The target is a DUF1579 domain-containing protein from Gemmatimonadota.

Target sequence: MNIATLGRRCIRASLTLCALALLWQTPAAQAQTDAAMIESEDTHYYDFWPGTWVEVIDGRADTLATTFTVRRSVHPAAYEESWRQVYDGGSYQSTALRAWDQVAGRWMFTWVSDNALFQVWEGQKIGEDWYIVKEFEIDGAVILSRQAWIPEGEHRLTRILERSTDGGHTWTTRYRGTFVRVSK

Starting binder: MKRRKISIELPNGRIIILYEDDPFSEFALLQFGIPDDDYYDEHEDEIDDDGWLEVNGYRVRVE

Predicted complex (target, then binder):
């Protein structure tokens, strides 16, 4: 007797509203109930992101250096990143998942490297932009780190990494780089 | 100027390679309790004859 009675009354109230509304909204509301749970301006934030991207170093893009590929995963607001970074004497790979968490109402991020490092970062909307943010504690001091991807037209991204050591009052840029699209 | 290589030796002897001025390396350094890639240079007096600095049970070398 716990949950079903209240749930049915809520559903019935929604149907009453639909019955009095224009037919145009009633079918769309029911069809959109499943899709609208993941449809908003925020769930479209990363629409720019799928593709293969190459870091620009000294004005040059080299597909044999640092590259990453983003593809959509199991739903329209879920993305998988695959990274390959090449240095003199070696390379490393990492992968990440960035997805909209509909229950929490935010983007969530996890990252794993071939060095067996694993991290979870949480999305925060700051102004009109989504950042991923993580707190680190080092020798009793708190460091906040945040990262954003900023599209600059169809073929360019700016990556920004920022840090705060004063609880988020001020932020210092740690990295600002350009990536260019080499394939969709 | 090339990004310097950052070697981190784990307690089990495995060496992880990172690079300066690289966001992934910065995220990894923080996980080791190393605040940035200037840390090595700021602790010059503690670097041993082979170029290793001990940090939080790890050894770090920048070259």
């Amino acid at each position: 007797m716990n949950i079903a009675t209240l749930g049915r009354r809520c559903i019935r109230a929604s149907l009453t509203l639909c019955a009095l509304a224009l037919l145009w909204q009633t079918p769309a509301a029911q069809a959109q109930t499943d899709a609208a749970m993941i449809e908003s301006e925020d769930t479209h934030y990363y629409d720019f992101w799928p593709g293969t991207w190459v870091e620009v170093i000294d004005g040059r893009a080299d597909t044999l250096a640092t590259t990453f590929t983003v593809r959509r995963s199991v739903h329209p607001a879920a993305y998988e990143e695959s990274w390959r970074q090449v240095y003199d004497g070696g390379s490393y790979q990492s992968t990440a998942l960035r997805a909209w968490d509909q229950v929490a109402g935010r983007w969530m991020f996890t990252w794993v490297s071939d060095n067996a490092l694993f991290q979870v970062w949480e999305g925060q909307k700051i102004g009109e932009d989504w950042y991923i943010v993580k707190e680190f504690e080092i020798d009793g001091a708190v460091i906040l780190s945040r990262q954003a991807w900023i599209p600059e037209g169809e073929h360019r991204l700016t990556r920004i990494l920022e840090r705060s050591t004063d609880g988020g009052h001020t932020w210092t840029t740690r990295y600002r780089g350009t990536f260019v699209r080499v394939s969709k | 100027m090339k990004r310097r290589k950052i070697s981190i030796e784990l307690p089990n002897g495995r060496i992880i390679i990172l690079y300066e001025d690289d966001p992934f390396s910065e995220f990894a350094l923080l996980q080791f309790g190393i605040p940035d890639d200037d840390y090595y240079d700021e602790h010059e007096d503690e670097i041993d004859d082979d170029g290793w600095l001990e940090v939080n049970g790890y050894r770090v070398r920048v070259e």

All structures and binding effects described here are computed, not measured.

## Step 1: L30E

Binder L30, on the first helix, rests against target F136 and I143. When you put L30E into the binder, predicted affinity falls sharply. No reliable complex emerges, probably because a carboxylate is costly to bury against these hydrophobic side chains.

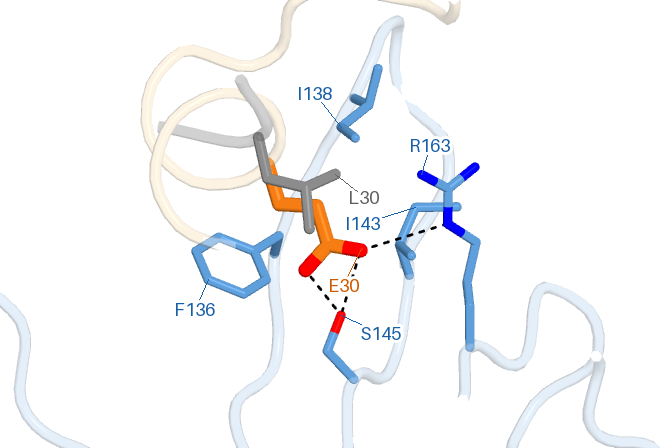
L30E, with the old side chain gray, the new one orange, and target F136, I138 and I143 blue. In every panel, a dashed line is a polar contact in that particular model; the discussion ignores those that don't recur across predictions.

## Step 2: R3I+E26K

Binder R3 grazes target E55 and Y87, while helical E26 lies against target L161 and forms salt bridges with R163 and R174. Variant R3I+E26K has far lower computed affinity than the baseline. Its placement is uncertain. Lysine facing those arginines is the likelier culprit, though it is not tested alone.

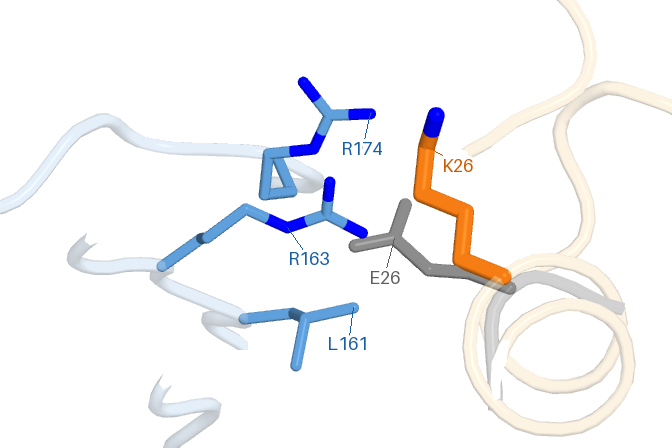
E26K laid onto the earlier pose, beside target L161, R163 and R174.

## Step 3: R3E

Binder R3 sits in a loop, only brushing target E55, I57, Q85 and Y87. The binder with R3E roughly matches the baseline in predicted affinity and is not kept. The glutamate leans on target Y87, and tolerance of reversed charge suggests a peripheral position.

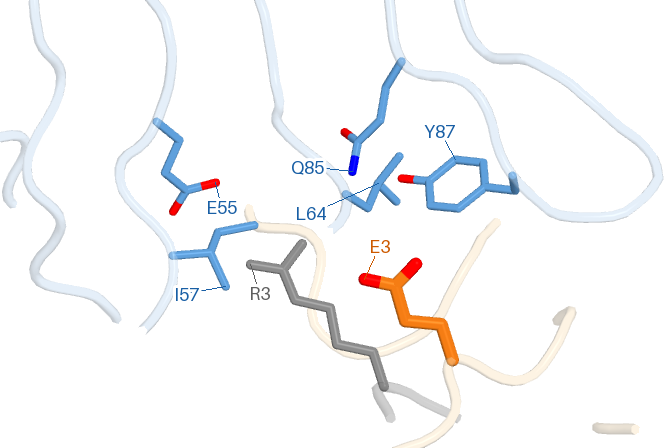
R3E near target E55, I57, Q85 and Y87.

## Step 4: E26Q

Binder E26 pairs with target R163 and R174. Engineered into the baseline, E26Q loosens modelled binding. Glutamine still touches target L161 and hydrogen-bonds to the R174 backbone, but the salt bridges vanish. Since the shape hardly changes, the charge appears to be what matters.

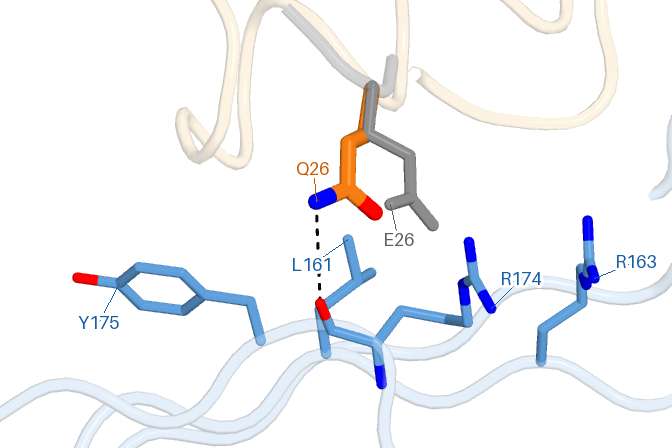
E26Q with target L161, R163 and R174.

## Step 5: A28S

Binder A28, on the first helix, just reaches target L117 and Q119. Adding A28S should make binding tighter, and it joins the baseline. Serine adds only a glancing contact with target W111, while binder F27 trades target L161 for W111, Q119 and Q147. The benefit may come indirectly from that repacking.

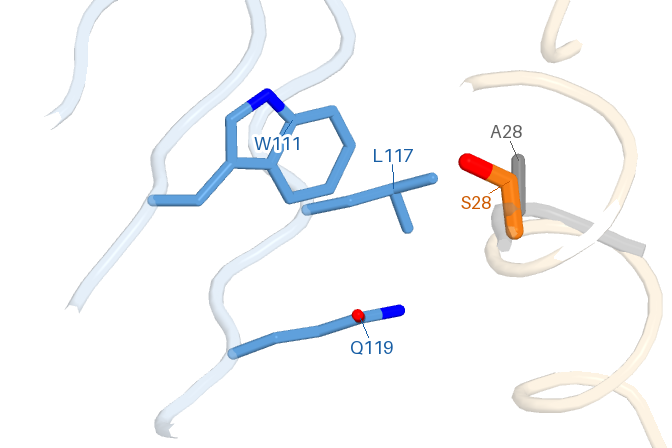
A28S beside target W111, L117 and Q119.

## Step 6: E26F+N56L

Binder E26 holds the target's arginine pair, and loop residue N56 skims target D139. When you put in E26F+N56L, predicted affinity drops steeply. The binder finds no dependable position. Losing the salt bridges plausibly contributes, but the share due to N56L is unknown.

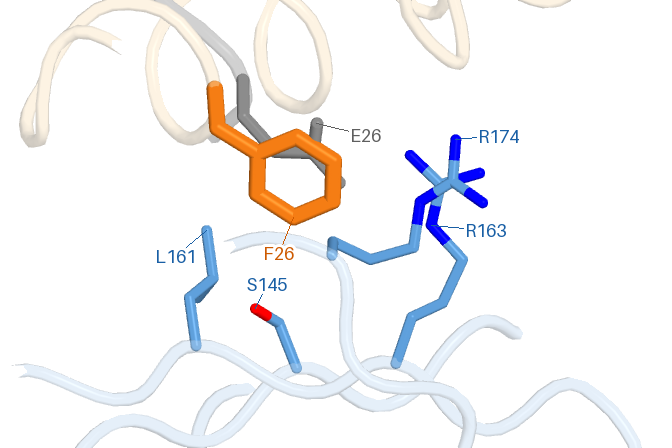
E26F with target L161, R163 and R174.

## Step 7: E26F+F27P+Q31T

Along the helix, binder E26 pairs with the target arginines, F27 contacts target W111, Q119, W121 and Q147, and Q31 hydrogen-bonds to target Q119 and the F118 backbone. Variant E26F+F27P+Q31T has lower computed affinity than the baseline. F26 lies against the arginines without balancing their charge, P27 touches W121 and L161, and T31 keeps only the Q119 bond. Proline may also strain the helix.

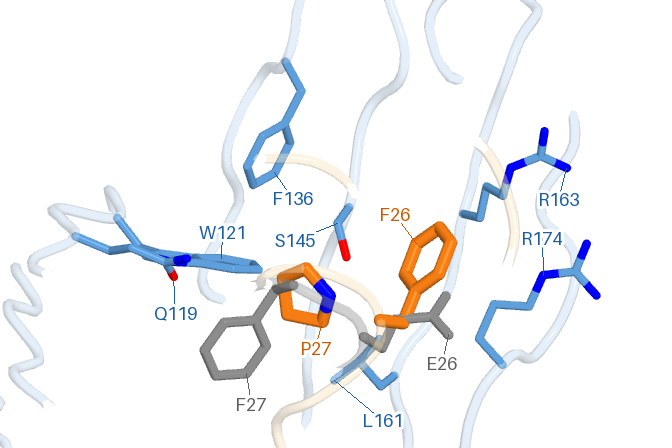
F27P and E26F near target Q119, W121, R163 and R174.

## Step 8: F24E+F27N+F32M

These binder phenylalanines all meet the target: F24 at W83, Y92, W111 and R159, F27 around W111 and W121, and F32 at L117. The binder with F24E+F27N+F32M is predicted to outbind the baseline, and replaces it. E24 keeps W111 and gains a salt bridge with R159, N27 touches W121, and M32 makes no lasting contact. The new charge pair is an attractive explanation, but no substitution is isolated.

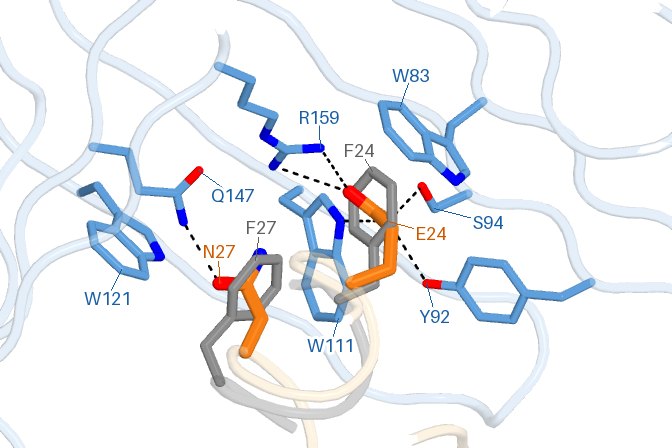
F24E and F27N with target W111, W121 and R159.

## Step 9: R3S+E24Y+E26Q

Each of these binder residues now forms salt bridges: R3 with target E55, E24 with R159, and E26 with R163 and R174. Engineered into the baseline, R3S+E24Y+E26Q greatly loosens modelled binding. S3 disengages, Y24 hydrogen-bonds to target E81 amid W83, F109 and W111, and Q26 hydrogen-bonds to R174. Binder D36 and D37 pick up target R163 and R174, apparently without making up for the lost pairs.

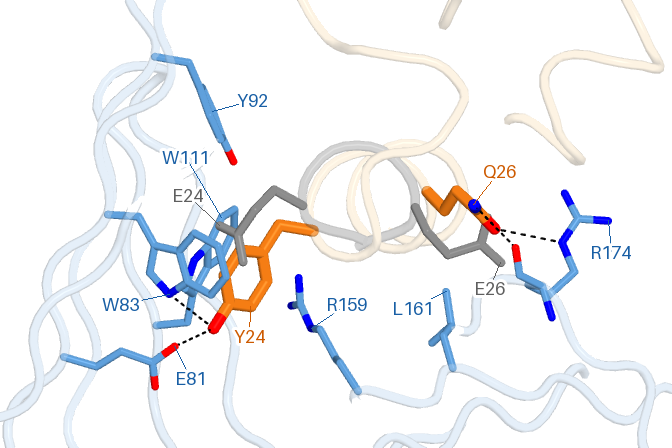
E24Y and E26Q near target E81, W111, R159 and R174.

## Step 10: P23D+Q31S

Binder P23 nestles against target R159, L161 and Y175, while Q31 contacts target L117 and F136 and bonds to Q119 and the F118 backbone. Adding P23D+Q31S should make binding much weaker. D23 pairs with R159, but binder E24 loses that partner, so the acids may simply compete. S31 retains only the Q119 bond, presumably being too short for the rest.

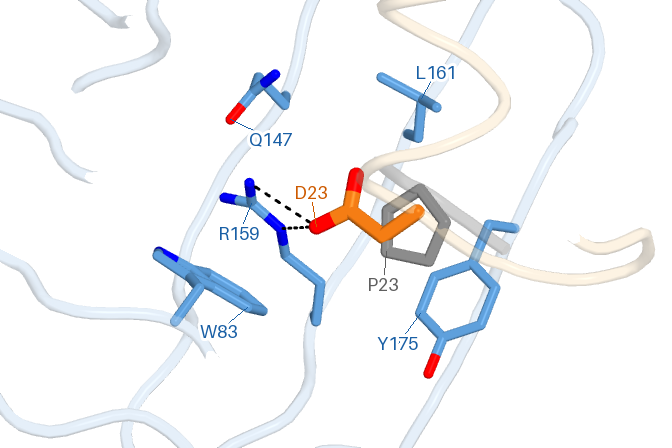
P23D with target R159, L161 and Y175.

## Step 11: E24F+S28A

Binder E24 contacts target W111 and R159, and S28 lightly touches W111, L117 and Q119. When you put in E24F+S28A, restoring both starting residues, predicted affinity falls. F24 covers target W83, W111 and R159 without a salt bridge, and A28 no longer reaches W111. This fits a preference for acid at 24, although reverting the serine could also account for it.

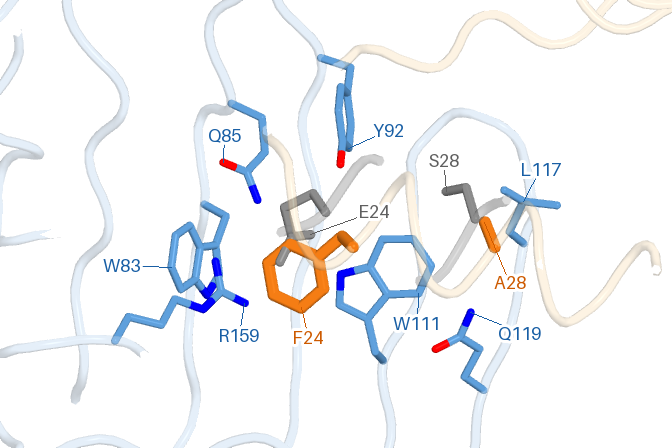
E24F and S28A near target W83, W111, L117 and R159.

## Step 12: Y19D+L30Q

Binder Y19, on the second strand, leans on target Y87, and L30 meets F136, I143 and R163. Variant Y19D+L30Q has far lower computed affinity than the baseline. No trustworthy arrangement is found. Both substitutions replace nonpolar contact surface with polar groups, so either could be responsible.

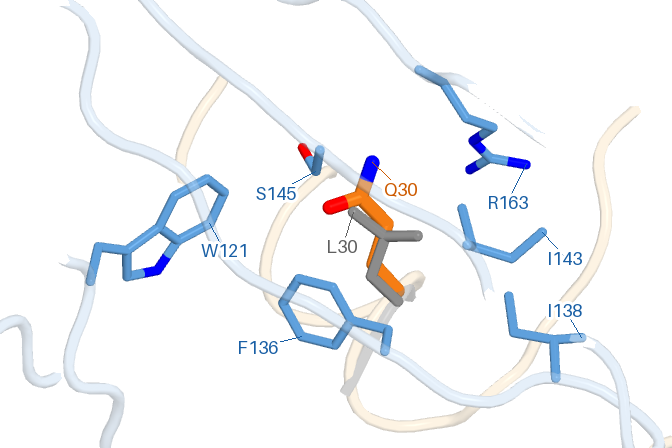
L30Q laid onto the earlier pose, near target F136, I143 and R163.

## Step 13: D36S+D37Q

In the loop after the first helix, binder D36 pairs with target R174, while D37 has no persistent partner. The binder with D36S+D37Q is predicted to outbind the baseline, and is carried forward. S36 and Q37 only skirt the target arginines. Elsewhere, binder R3 and D22 regain target Y87, and Y19 reaches G90. The local contacts do not explain the gain, though thinning a crowded acidic stretch might help.

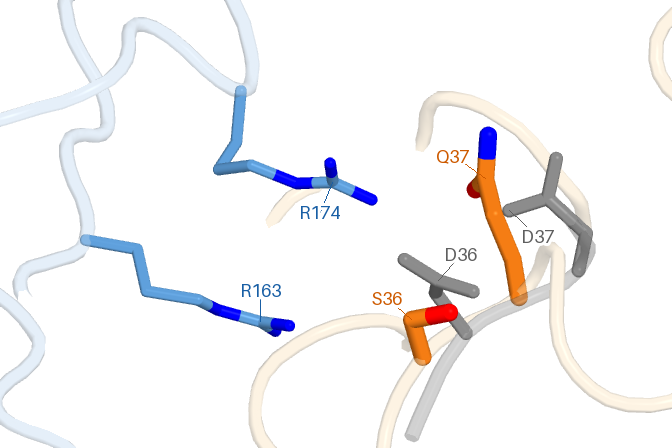
D36S and D37Q beside target R163 and R174.

## Step 14: I16R+L30Y

Binder I16, on the second strand, touches target N115, and L30 sits against F136, I143 and R163. Engineered into the baseline, I16R+L30Y severely loosens modelled binding. The complex cannot be placed with confidence. Tyrosine may fit the leucine's site poorly, but the added arginine could also be at fault.

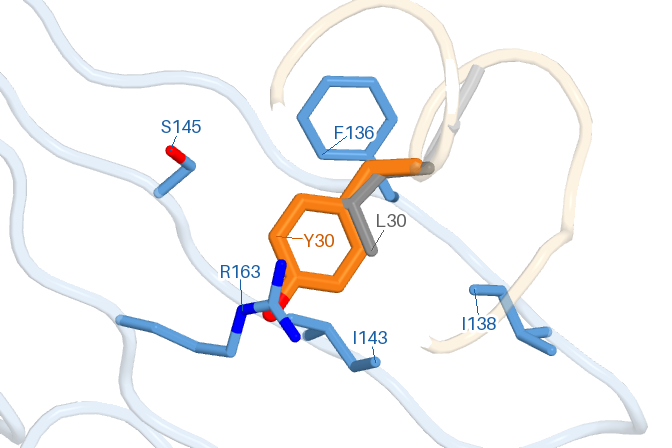
L30Y laid onto the earlier pose, near target F136, I138 and I143.

## Step 15: R3W+L30D+Q31T

Binder R3 engages target E55 and Y87, L30 covers the F136 and I143 patch, and Q31 bonds to F118 and Q119. Adding R3W+L30D+Q31T should make binding far weaker. No credible binding mode remains. An acid at 30 echoes step 1 and may suffice to explain this.

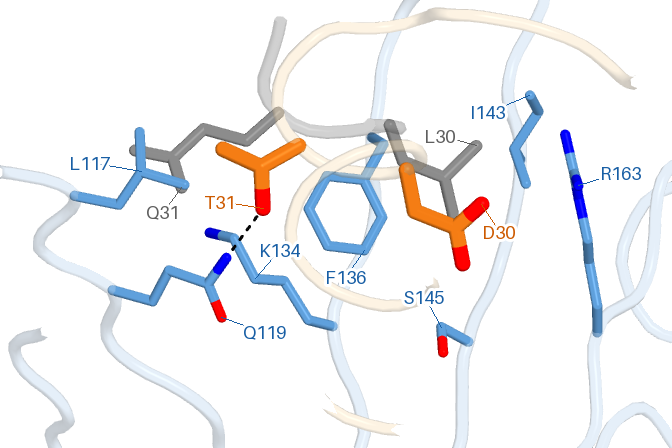
L30D and Q31T near target Q119, F136 and I143.

## Step 16: R14M+Y19R+G33M

Binder R14 has no regular target partner, Y19 lies against target Y87, G90 and Y92, and loop residue G33 grazes I138. When you put in R14M+Y19R+G33M, predicted affinity plunges. The binder's orientation is unresolved. Losing the aromatic ring or the glycine's backbone freedom could each be to blame.

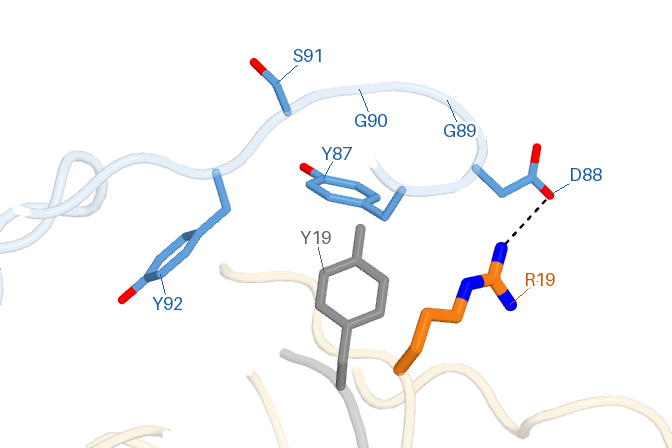
Y19R with target Y87, G90 and Y92.

## Step 17: Y19M+P23V+E26K

Binder Y19 meets the target tyrosines Y87 and Y92, P23 touches R159 and Y175, and E26 pairs with R163 and R174. Variant Y19M+P23V+E26K has much lower computed affinity than the baseline. There is no reliable structure to inspect. As in step 2, lysine probably repels the arginines, and the other substitutions may add to the cost.

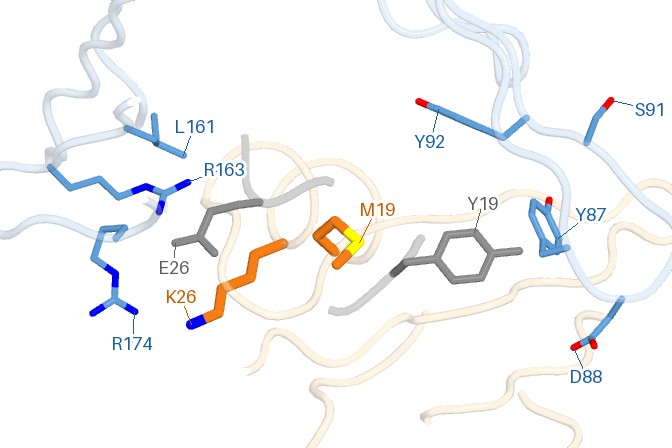
Y19M and E26K near target Y87, Y92, R163 and R174.

## Step 18: P23N+L30M+Q37N

Binder P23 rests on target R159 and Y175, L30 on F136, I143 and R163, and Q37 just reaches R174. The binder with P23N+L30M+Q37N is predicted to underperform the baseline badly. Yet N23 adds a hydrogen bond to target Q147, M30 extends to I138, and only N37 lets go. These contacts do not explain the drop, but replacing proline and leucine with more flexible residues may cost preorganization.

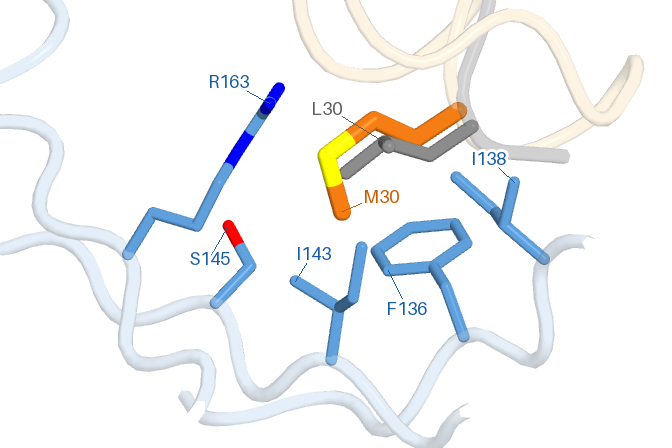
L30M with target F136, I138, I143 and R163.

## The resulting design

The best design is the baseline from step 13, carrying F24E+F27N+A28S+F32M+D36S+D37Q. Its interface is confidently modelled, and it is predicted to bind far better than the starting binder.

Final binder: MKRRKISIELPNGRIIILYEDDPESENSLLQMGIPSQDYYDEHEDEIDDDGWLEVNGYRVRVE

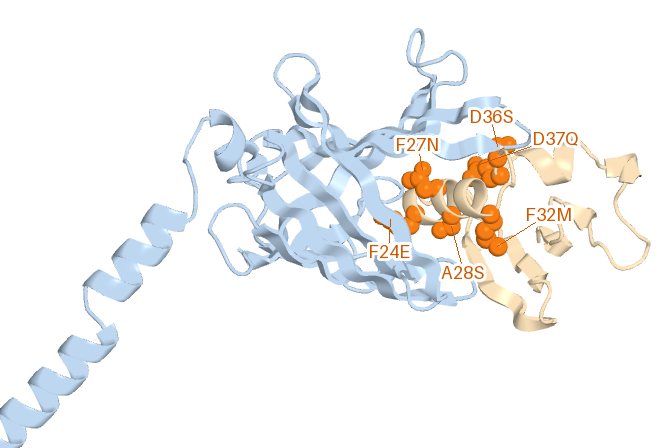
The final complex, with the target pale blue, the binder pale orange, and side chains that differ from the start as orange spheres.

The predictions favor a binder that lays its first helix across the target's strands, matching hydrophobic patches and arginines in turn. The clearest preferences, each backed by a lone substitution, are leucine at binder 30 against target F136 and I143, glutamate at 26 between target R163 and R174, and serine over alanine at 28.

Evidence from combined substitutions favors glutamate at binder 24 for target R159, proline at 23 against target Y175, tyrosine at 19 against target Y87 and Y92, and glutamine at 31 to reach target Q119 and the F118 backbone. Asparagine suits binder 27, where it ends up touching target W121 and hydrogen-bonding to S145. Binder D22 also bonds to the target tyrosines, and D38 pairs with target R174, though neither is varied.

The predictions argue against charge at binder 30, neutral or basic residues at 26, and shortening 31. Acids seem useful only where well placed, since neutral residues are favored at 36 and 37 even beside the target's arginines.